# Designing a minibinder for a response regulator domain

How does a small helical protein grip a surface where charged and oily groups lie side by side? Burying a hydrophobic side chain usually pays, but covering a charged one strips away its water, and something must compensate. Our target, a response regulatory domain-containing protein from unclassified Candidatus Omnitrophota, poses just this problem. All structures and binding outcomes here are computational predictions, not experimental measurements.

Target sequence: MNTEHVVHHRKKRILAVDDDGLVRRSLEILLREAGYDPTVASNGQEALGFLVQRHFDLLITDIRMPGMDGLQVIQAVRQYCHEMKKQPIPEIVLTAYNDEQVRQSAIRLGVREFLLKPFKVDEFLKVLDRNLSR

Starting binder, 68 residues: MTLDEARERALAIYREVLRDTDDAAEALYRFAVSIKDHNPPLFEFFRSNPEARELMERFHDAIEEELR

The two are predicted to dock like this:
Amino acid sequence: MNTEHVVHHRKKRILAVDDDGLVRRSLEILLREAGYDPTVASNGQEALGFLVQRHFDLLITDIRMPGMDGLQVIQAVRQYCHEMKKQPIPEIVLTAYNDEQVRQSAIRLGVREFLLKPFKVDEFLKVLDRNLSR
Amino acid sequence: MTLDEARERALAIYREVLRDTDDAAEALYRFAVSIKDHNPPLFEFFRSNPEARELMERFHDAIEEELR
């Protein structure tokens, strides 16, 4: 049990997208302290740039962002993986309670994992774990 | 919005965050999200004013010290 703080043989790589620098910094710290390998992107184009460079085990995206919103990010990532014949990447969408219409659009796209902001760390870690243990 | 008004609004959020969690990383995240998603005038003020950025960094430091 002395290695119970070591979650995996290889750290899971998480791509997180949020247009706010303070949110990105905070999320990066949170994910790293939880034992993951986060890469944070400020928009969908930057996220796709990272996706070209390395493999990711999970996509986390805020749903409301200027320009390319979270759904468009998800669609772009899915398209990239399809074109490159890569395994689909699990997705978590971060929502606020005022995002019902956008949330319904995500459900229609087949997004199955949502996390309401602000979240507690233990809830966040449970959602991450169930999406990364497969 | 003035710097004093922004300080008072951020202080209210800071107090709420510290009441709701004892983990520094969670607190930093909740503080940032509360401003971005729930306080648009404050969010815009912090983005557009250099003096406000220093104030934001002080709140981050205070959260880390309080919950360290």

On the target, Asp18, Asp19, Asp20 and Asp62 form an acidic cluster. Beside it runs a helix bearing Leu22, Val23, Arg25 and Ser26, and nearby a loop stretches from Lys117 to Lys120, followed by Val121. The binder presents mainly its second helix, flanked by its third and fourth. Each variant is built on the running best and compared with it.

## Along the target's Leu22 helix

We begin with Leu28→Gln/Glu57→Tyr/His60→Tyr, which ranks far better. Binder Glu57 had no steady partner, whereas Tyr57 lies against target Leu22. Tyr60 keeps the histidine's contact with Leu22, reaches Arg25 and hydrogen-bonds to Ser26, and binder Asp61 gains a salt bridge to Arg25. Gln28 loses a backbone hydrogen bond to Ser26 and only grazes the target. Aromatic cover for Leu22 is a plausible explanation, though the credit cannot be divided. All three mutations enter the running best.

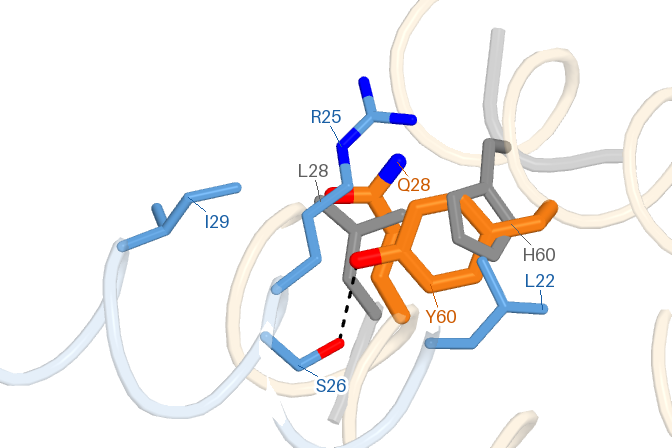
His60→Tyr and Leu28→Gln near target Leu22, Arg25, Ser26 and Ile29, with old side chains gray, new ones orange and target residues blue. Only one of the repeated predictions is pictured each time, with dashes for its possible hydrogen bonds; the text counts only contacts that most of the models share.

## The binder's second helix and its neighbors

Arg30→Lys/Lys36→Asp is predicted to be very harmful. Binder Lys36 formed salt bridges with target Asp18, Asp19 and Asp62, and Asp36 puts a negative charge among those same carboxylates. Repulsion is the likely problem, although Lys30 also gives up most of the arginine's contact with target Pro118.

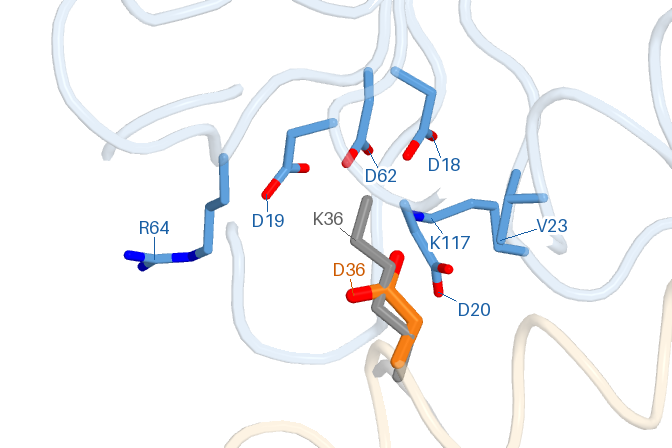
Lys36→Asp beside target Asp18, Asp19, Asp20 and Asp62.

With Arg30→Leu/Ala32→Met, the design ranks far worse, and the model cannot place it reliably. Binder Arg30 rested on target Pro118, and Ala32 sat against Leu22 and Val23. Methionine may crowd a space suited to a methyl group, but either mutation could be responsible.

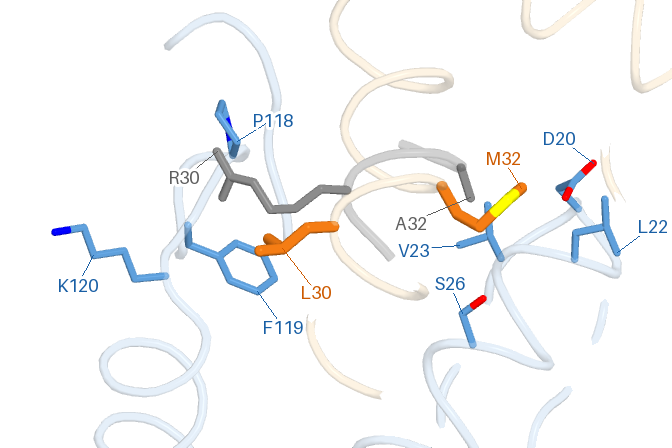
Ala32→Met and Arg30→Leu with target Leu22, Val23 and Pro118.

Glu26→Asp/Arg30→Leu/Lys36→Arg also ranks far worse, with no dependable bound structure. These mutations keep the charges at binder positions 26 and 36 while changing their reach, and they alter the side chains facing target Lys120, Val121, Pro118 and the acidic cluster all at once. We cannot single out a cause.

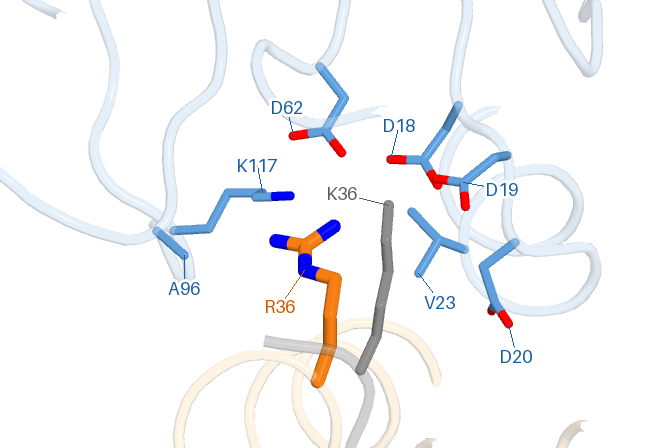
Lys36→Arg, laid onto the earlier design's pose, near target Asp18, Asp19 and Asp62.

Glu26→Asn, on its own, is predicted to be harmful. The glutamate touched target Lys120 and Val121, while the shorter, neutral asparagine keeps only Val121. Binder Arg30 and Val33 also leave target Pro118 and Lys117, respectively, suggesting that position 26 helps seat the helix along this loop.

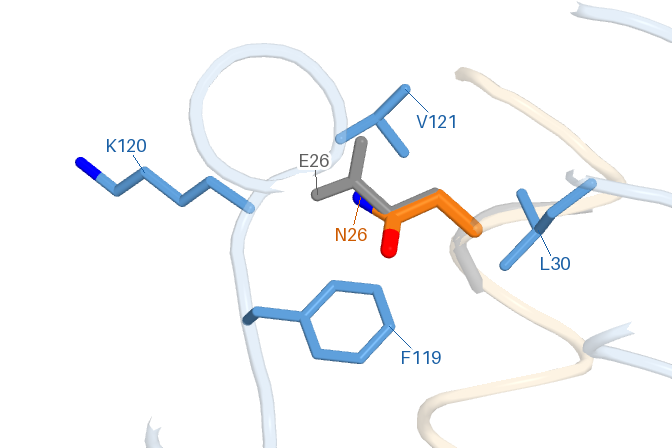
Glu26→Asn beside target Lys120 and Val121.

For Lys36→Asn, the prediction is severe harm, and the binding mode becomes uncertain. Asparagine has neither the length nor the charge to replace the salt bridges to target Asp18, Asp19 and Asp62. Because this mutation stands alone, it is direct evidence that the modelled complex depends on this lysine.

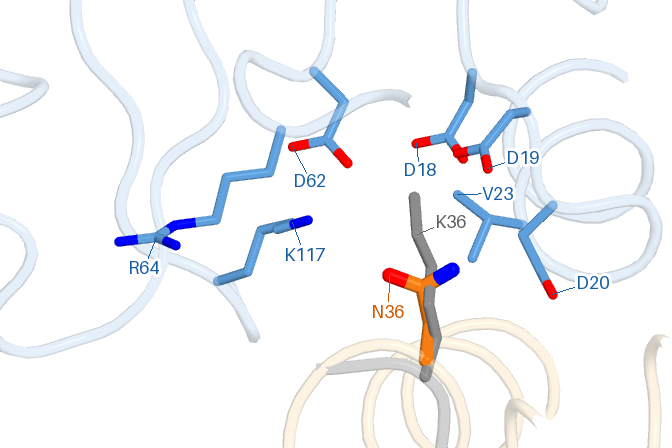
Lys36→Asn facing target Asp18, Asp19, Asp20 and Asp62.

Ala32→Lys/Phe43→Tyr ranks far worse and yields no trustworthy placement. A long, charged side chain replaces the alanine against target Leu22 and Val23, and a hydroxyl joins the ring that lay on Asp20. The lysine looks the more awkward fit, but this variant does not separate them.

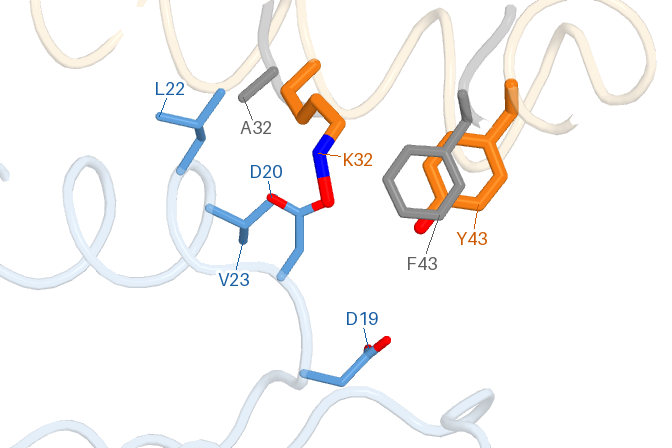
Ala32→Lys and Phe43→Tyr near target Asp20, Leu22 and Val23.

Asp23→Phe/Lys36→Arg/Phe43→Lys is predicted to be strongly harmful. Here binder Arg36 keeps the lysine's salt bridges. Phe23 removes a like-charge pairing with target Glu33 but finds no lasting partner, and Lys43 abandons Asp20. Losing the ring at position 43 may matter; in any case, preserved salt bridges do not guarantee a preserved ranking.

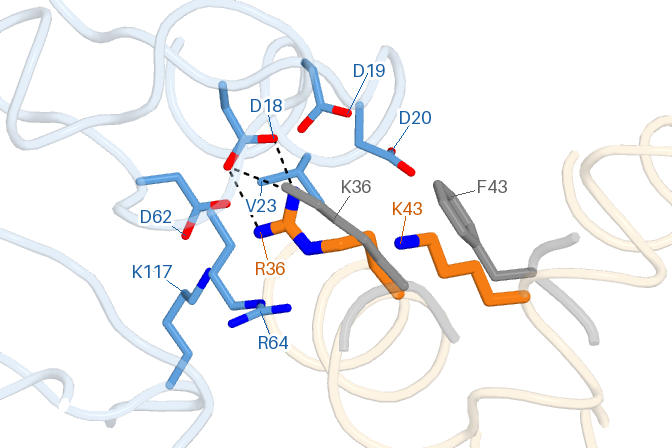
Lys36→Arg and Phe43→Lys around target Asp18, Asp19, Asp20 and Asp62.

Asp37→Glu is predicted to be harmless, ranking about the same. Both acids touch target Ala96, form a salt bridge with Lys117 and sit near the like-charged Asp62. The extra methylene adds some contact with Lys117 to no evident benefit, so the running best keeps Asp37.

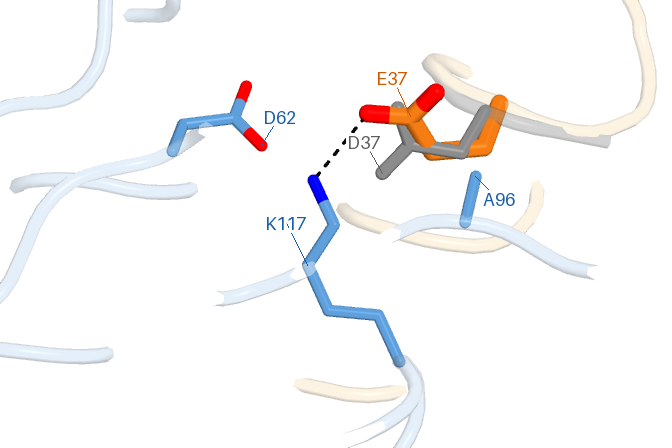
Asp37→Glu among target Asp62, Ala96 and Lys117.

## Around target Arg25 and Ser26

Pro41→Glu/Tyr60→Phe ranks better. Neither residue at binder position 41 steadily touches the target. Phe60 gives up the hydrogen bond to target Ser26 but lies against Leu22, Arg25, Ser26 and Ile29. Nearby, binder Phe46 meets Leu22 and Tyr57 meets Arg25, while Met56 slips away from Leu22. Broader packing may outweigh the lost bond, though Glu41 could act indirectly. Both mutations are carried forward.

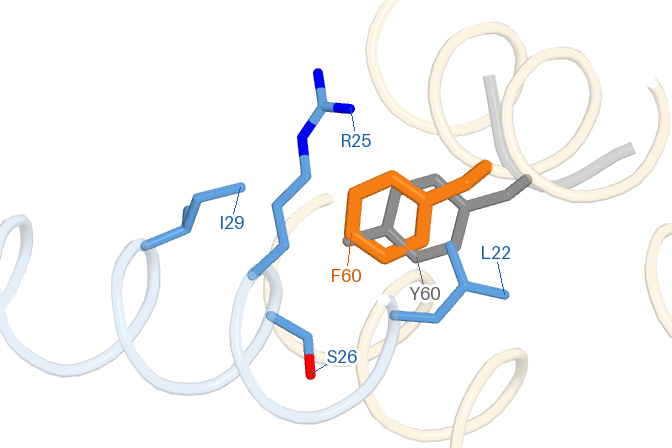
Tyr60→Phe against target Leu22, Arg25, Ser26 and Ile29.

## Beside target Lys120 and Val121

Glu26→Val ranks far worse, leaving the model unsure where the binder sits. A hydrophobic residue might seem a good match for target Val121, but valine is short, branched and less comfortable in a helix. It probably cannot span Lys120 and Val121 as glutamate did.

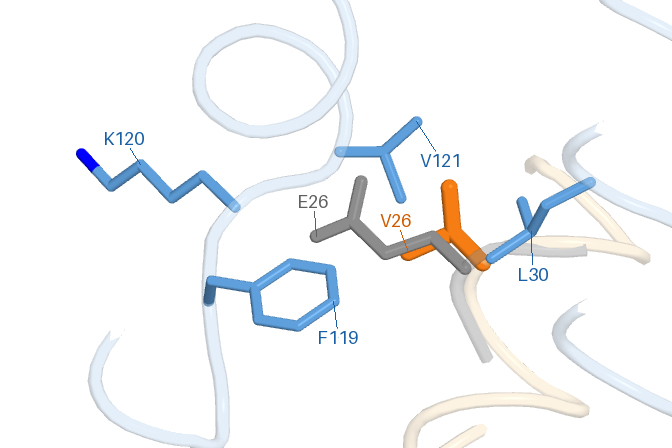
Glu26→Val near target Lys120 and Val121.

Glu26→Lys is likewise predicted to be very harmful, with no reliable complex. Lysine has length, but it brings a positive charge next to target Lys120. Taken with asparagine and valine, this suggests that the position wants both reach and negative charge, even though no salt bridge is seen there.

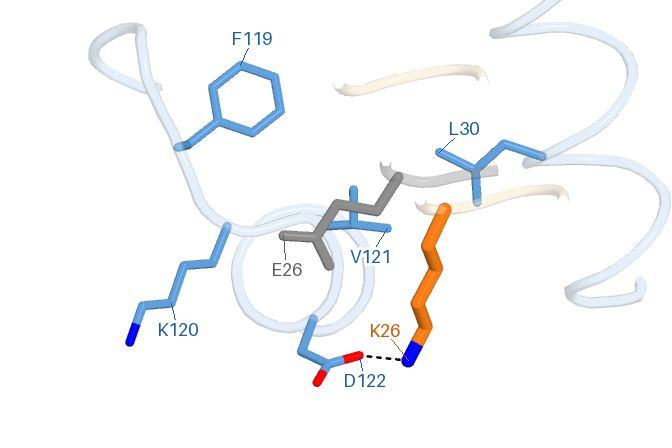
Glu26→Lys near target Phe119, Lys120 and Val121.

## Around target Asp20 and Leu22

Met56→Phe ranks far worse, and no clear binding mode emerges. Binder Met56 only brushed target Leu22, so its contacts do not explain the result. A rigid ring might disturb the packing of the binder's own helices.

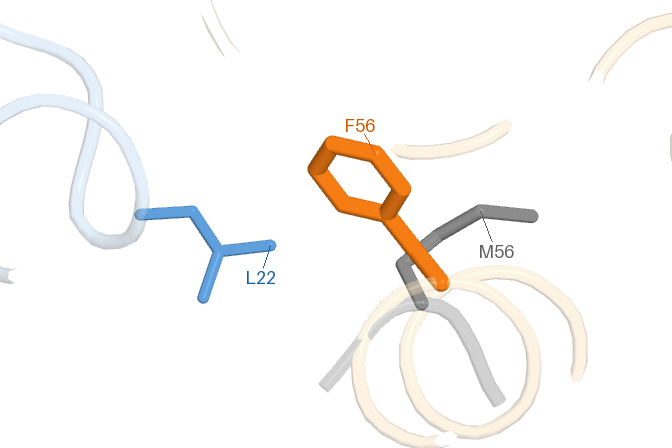
Met56→Phe next to target Leu22.

Phe46→Tyr is predicted to be very helpful. The binder's ring stays against target Leu22 and now touches Asp20, while the tyrosine hydrogen-bonds to Asp20 and the Leu22 backbone. Binder Tyr29 also gains contact with target Lys117. The added hydroxyl seems well placed to satisfy polar groups at the start of the target helix, and Tyr46 joins the running best.

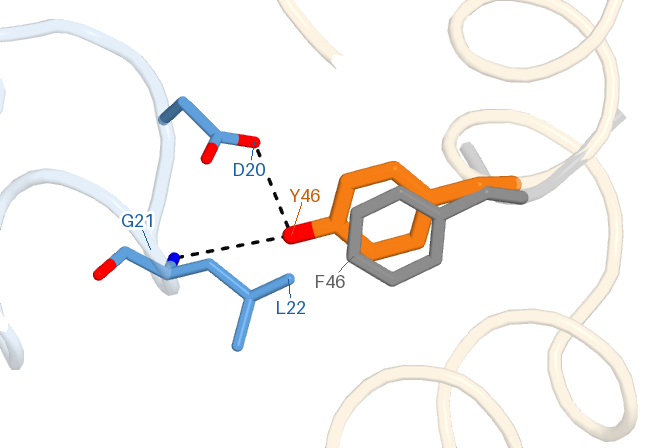
Phe46→Tyr beside target Asp20, Gly21 and Leu22.

## Between the target's helix and loop

Tyr29→Ile/Phe43→Tyr ranks worse. Binder Tyr29 stretched from target Ser26, Leu27 and Leu30 across to Lys117, Pro118 and Phe119. Isoleucine retains only Ser26, Leu27 and Phe119. Tyr43 stays on Asp20 and adds a hydrogen bond to Asp19, so the smaller footprint at position 29 is the likelier cost, though it is not isolated.

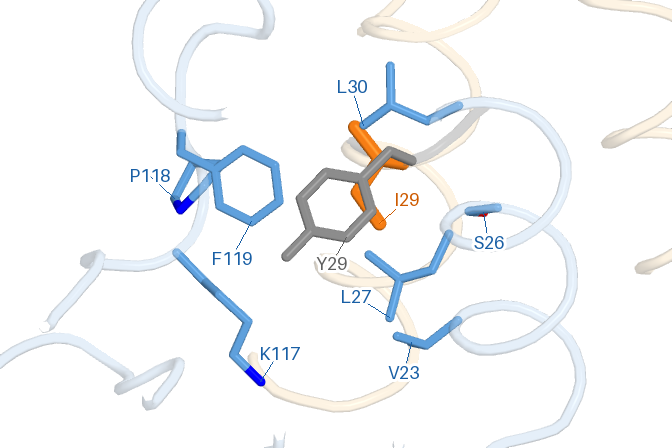
Tyr29→Ile with target Ser26, Leu27, Leu30, Lys117, Pro118 and Phe119.

Tyr29→Asn/Ala32→Leu is predicted to do great harm, and the binder adopts a different pose. Asn29 touches target Leu22 and hydrogen-bonds to Ser26, losing the loop entirely. Leu32 moves from the alanine's site on Leu22 and Val23 to Ser26 and Ile29. Shrinking one side chain while enlarging the other apparently undoes the original fit.

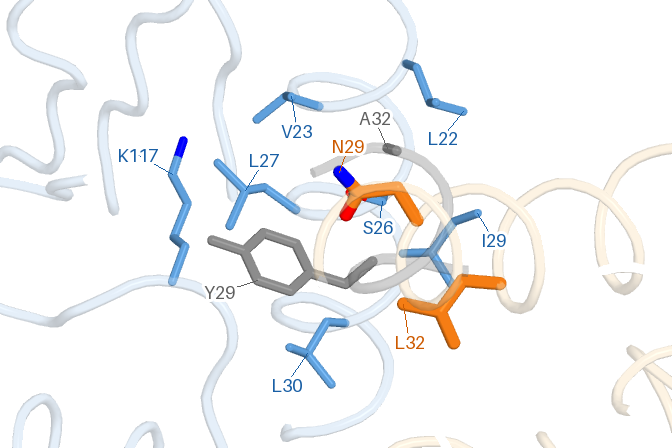
Tyr29→Asn and Ala32→Leu along target Leu22, Val23, Ser26 and Ile29.

## Over target Leu22 and its neighbors

Ala32→Glu ranks far worse, with no convincing placement. It puts a larger, charged group where the alanine met hydrophobic target Leu22 and Val23. Methionine, lysine and leucine here also appeared in poorly ranked variants, so limited space is a consistent reading, although only glutamate is tested alone.

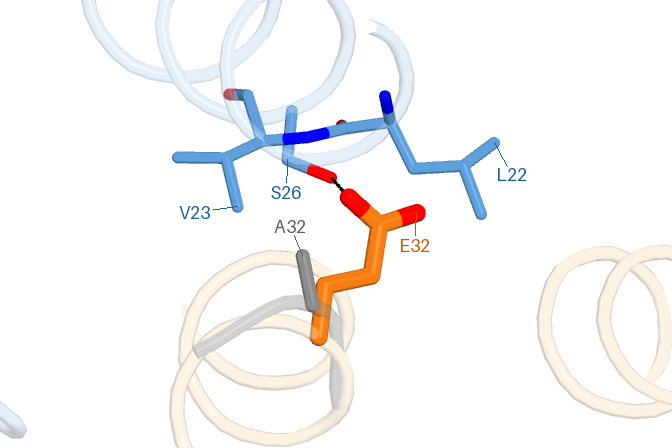
Ala32→Glu facing target Leu22, Val23 and Ser26.

Tyr57→Leu leaves the ranking about unchanged, a harmless swap by prediction. Leucine still covers target Leu22 but loses the hydrogen bond to its backbone and the contact with Arg25. Elsewhere, binder Glu26 gains contact with target Lys120, and Tyr46 loses some with Asp20. Nonpolar cover may be enough at position 57, and the running best retains tyrosine.

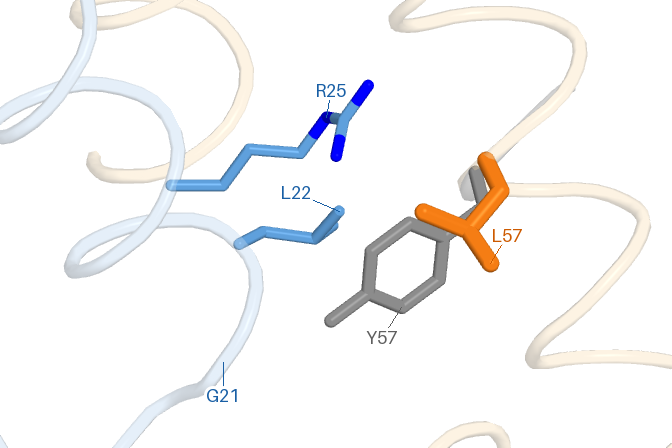
Tyr57→Leu near target Gly21, Leu22 and Arg25.

## What this target wants

The best design overall carries Leu28→Gln/Pro41→Glu/Phe46→Tyr/Glu57→Tyr/His60→Phe. It ranks far better than the start, and its interface is predicted with confidence.

Its sequence: MTLDEARERALAIYREVLRDTDDAAEAQYRFAVSIKDHNPELFEFYRSNPEARELMYRFFDAIEEELR

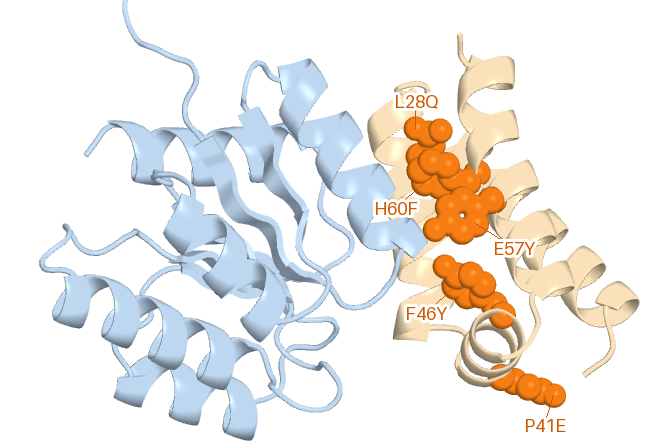
The final complex, with the target pale blue, the binder pale orange and side chains that differ from the start as orange spheres.

The predictions favor a binder whose second helix supplies Lys36 to the target's acidic cluster, Glu26 beside Lys120 and Val121, and a small Ala32 against Leu22 and Val23. With less direct support, they favor a broad Tyr29 between helix and loop, Arg30 on Pro118 and a ring at position 43 over Asp20. Either acid serves at position 37, opposite target Lys117.

Around target Leu22, they favor a hydrophobic collar: Phe60, tyrosine or leucine at position 57, and Tyr46, whose hydroxyl gives the clearest gain from a single mutation. They disfavor removing or reversing the charge at binder positions 26 and 36, enlarging Ala32, shrinking Tyr29 and putting phenylalanine in place of Met56.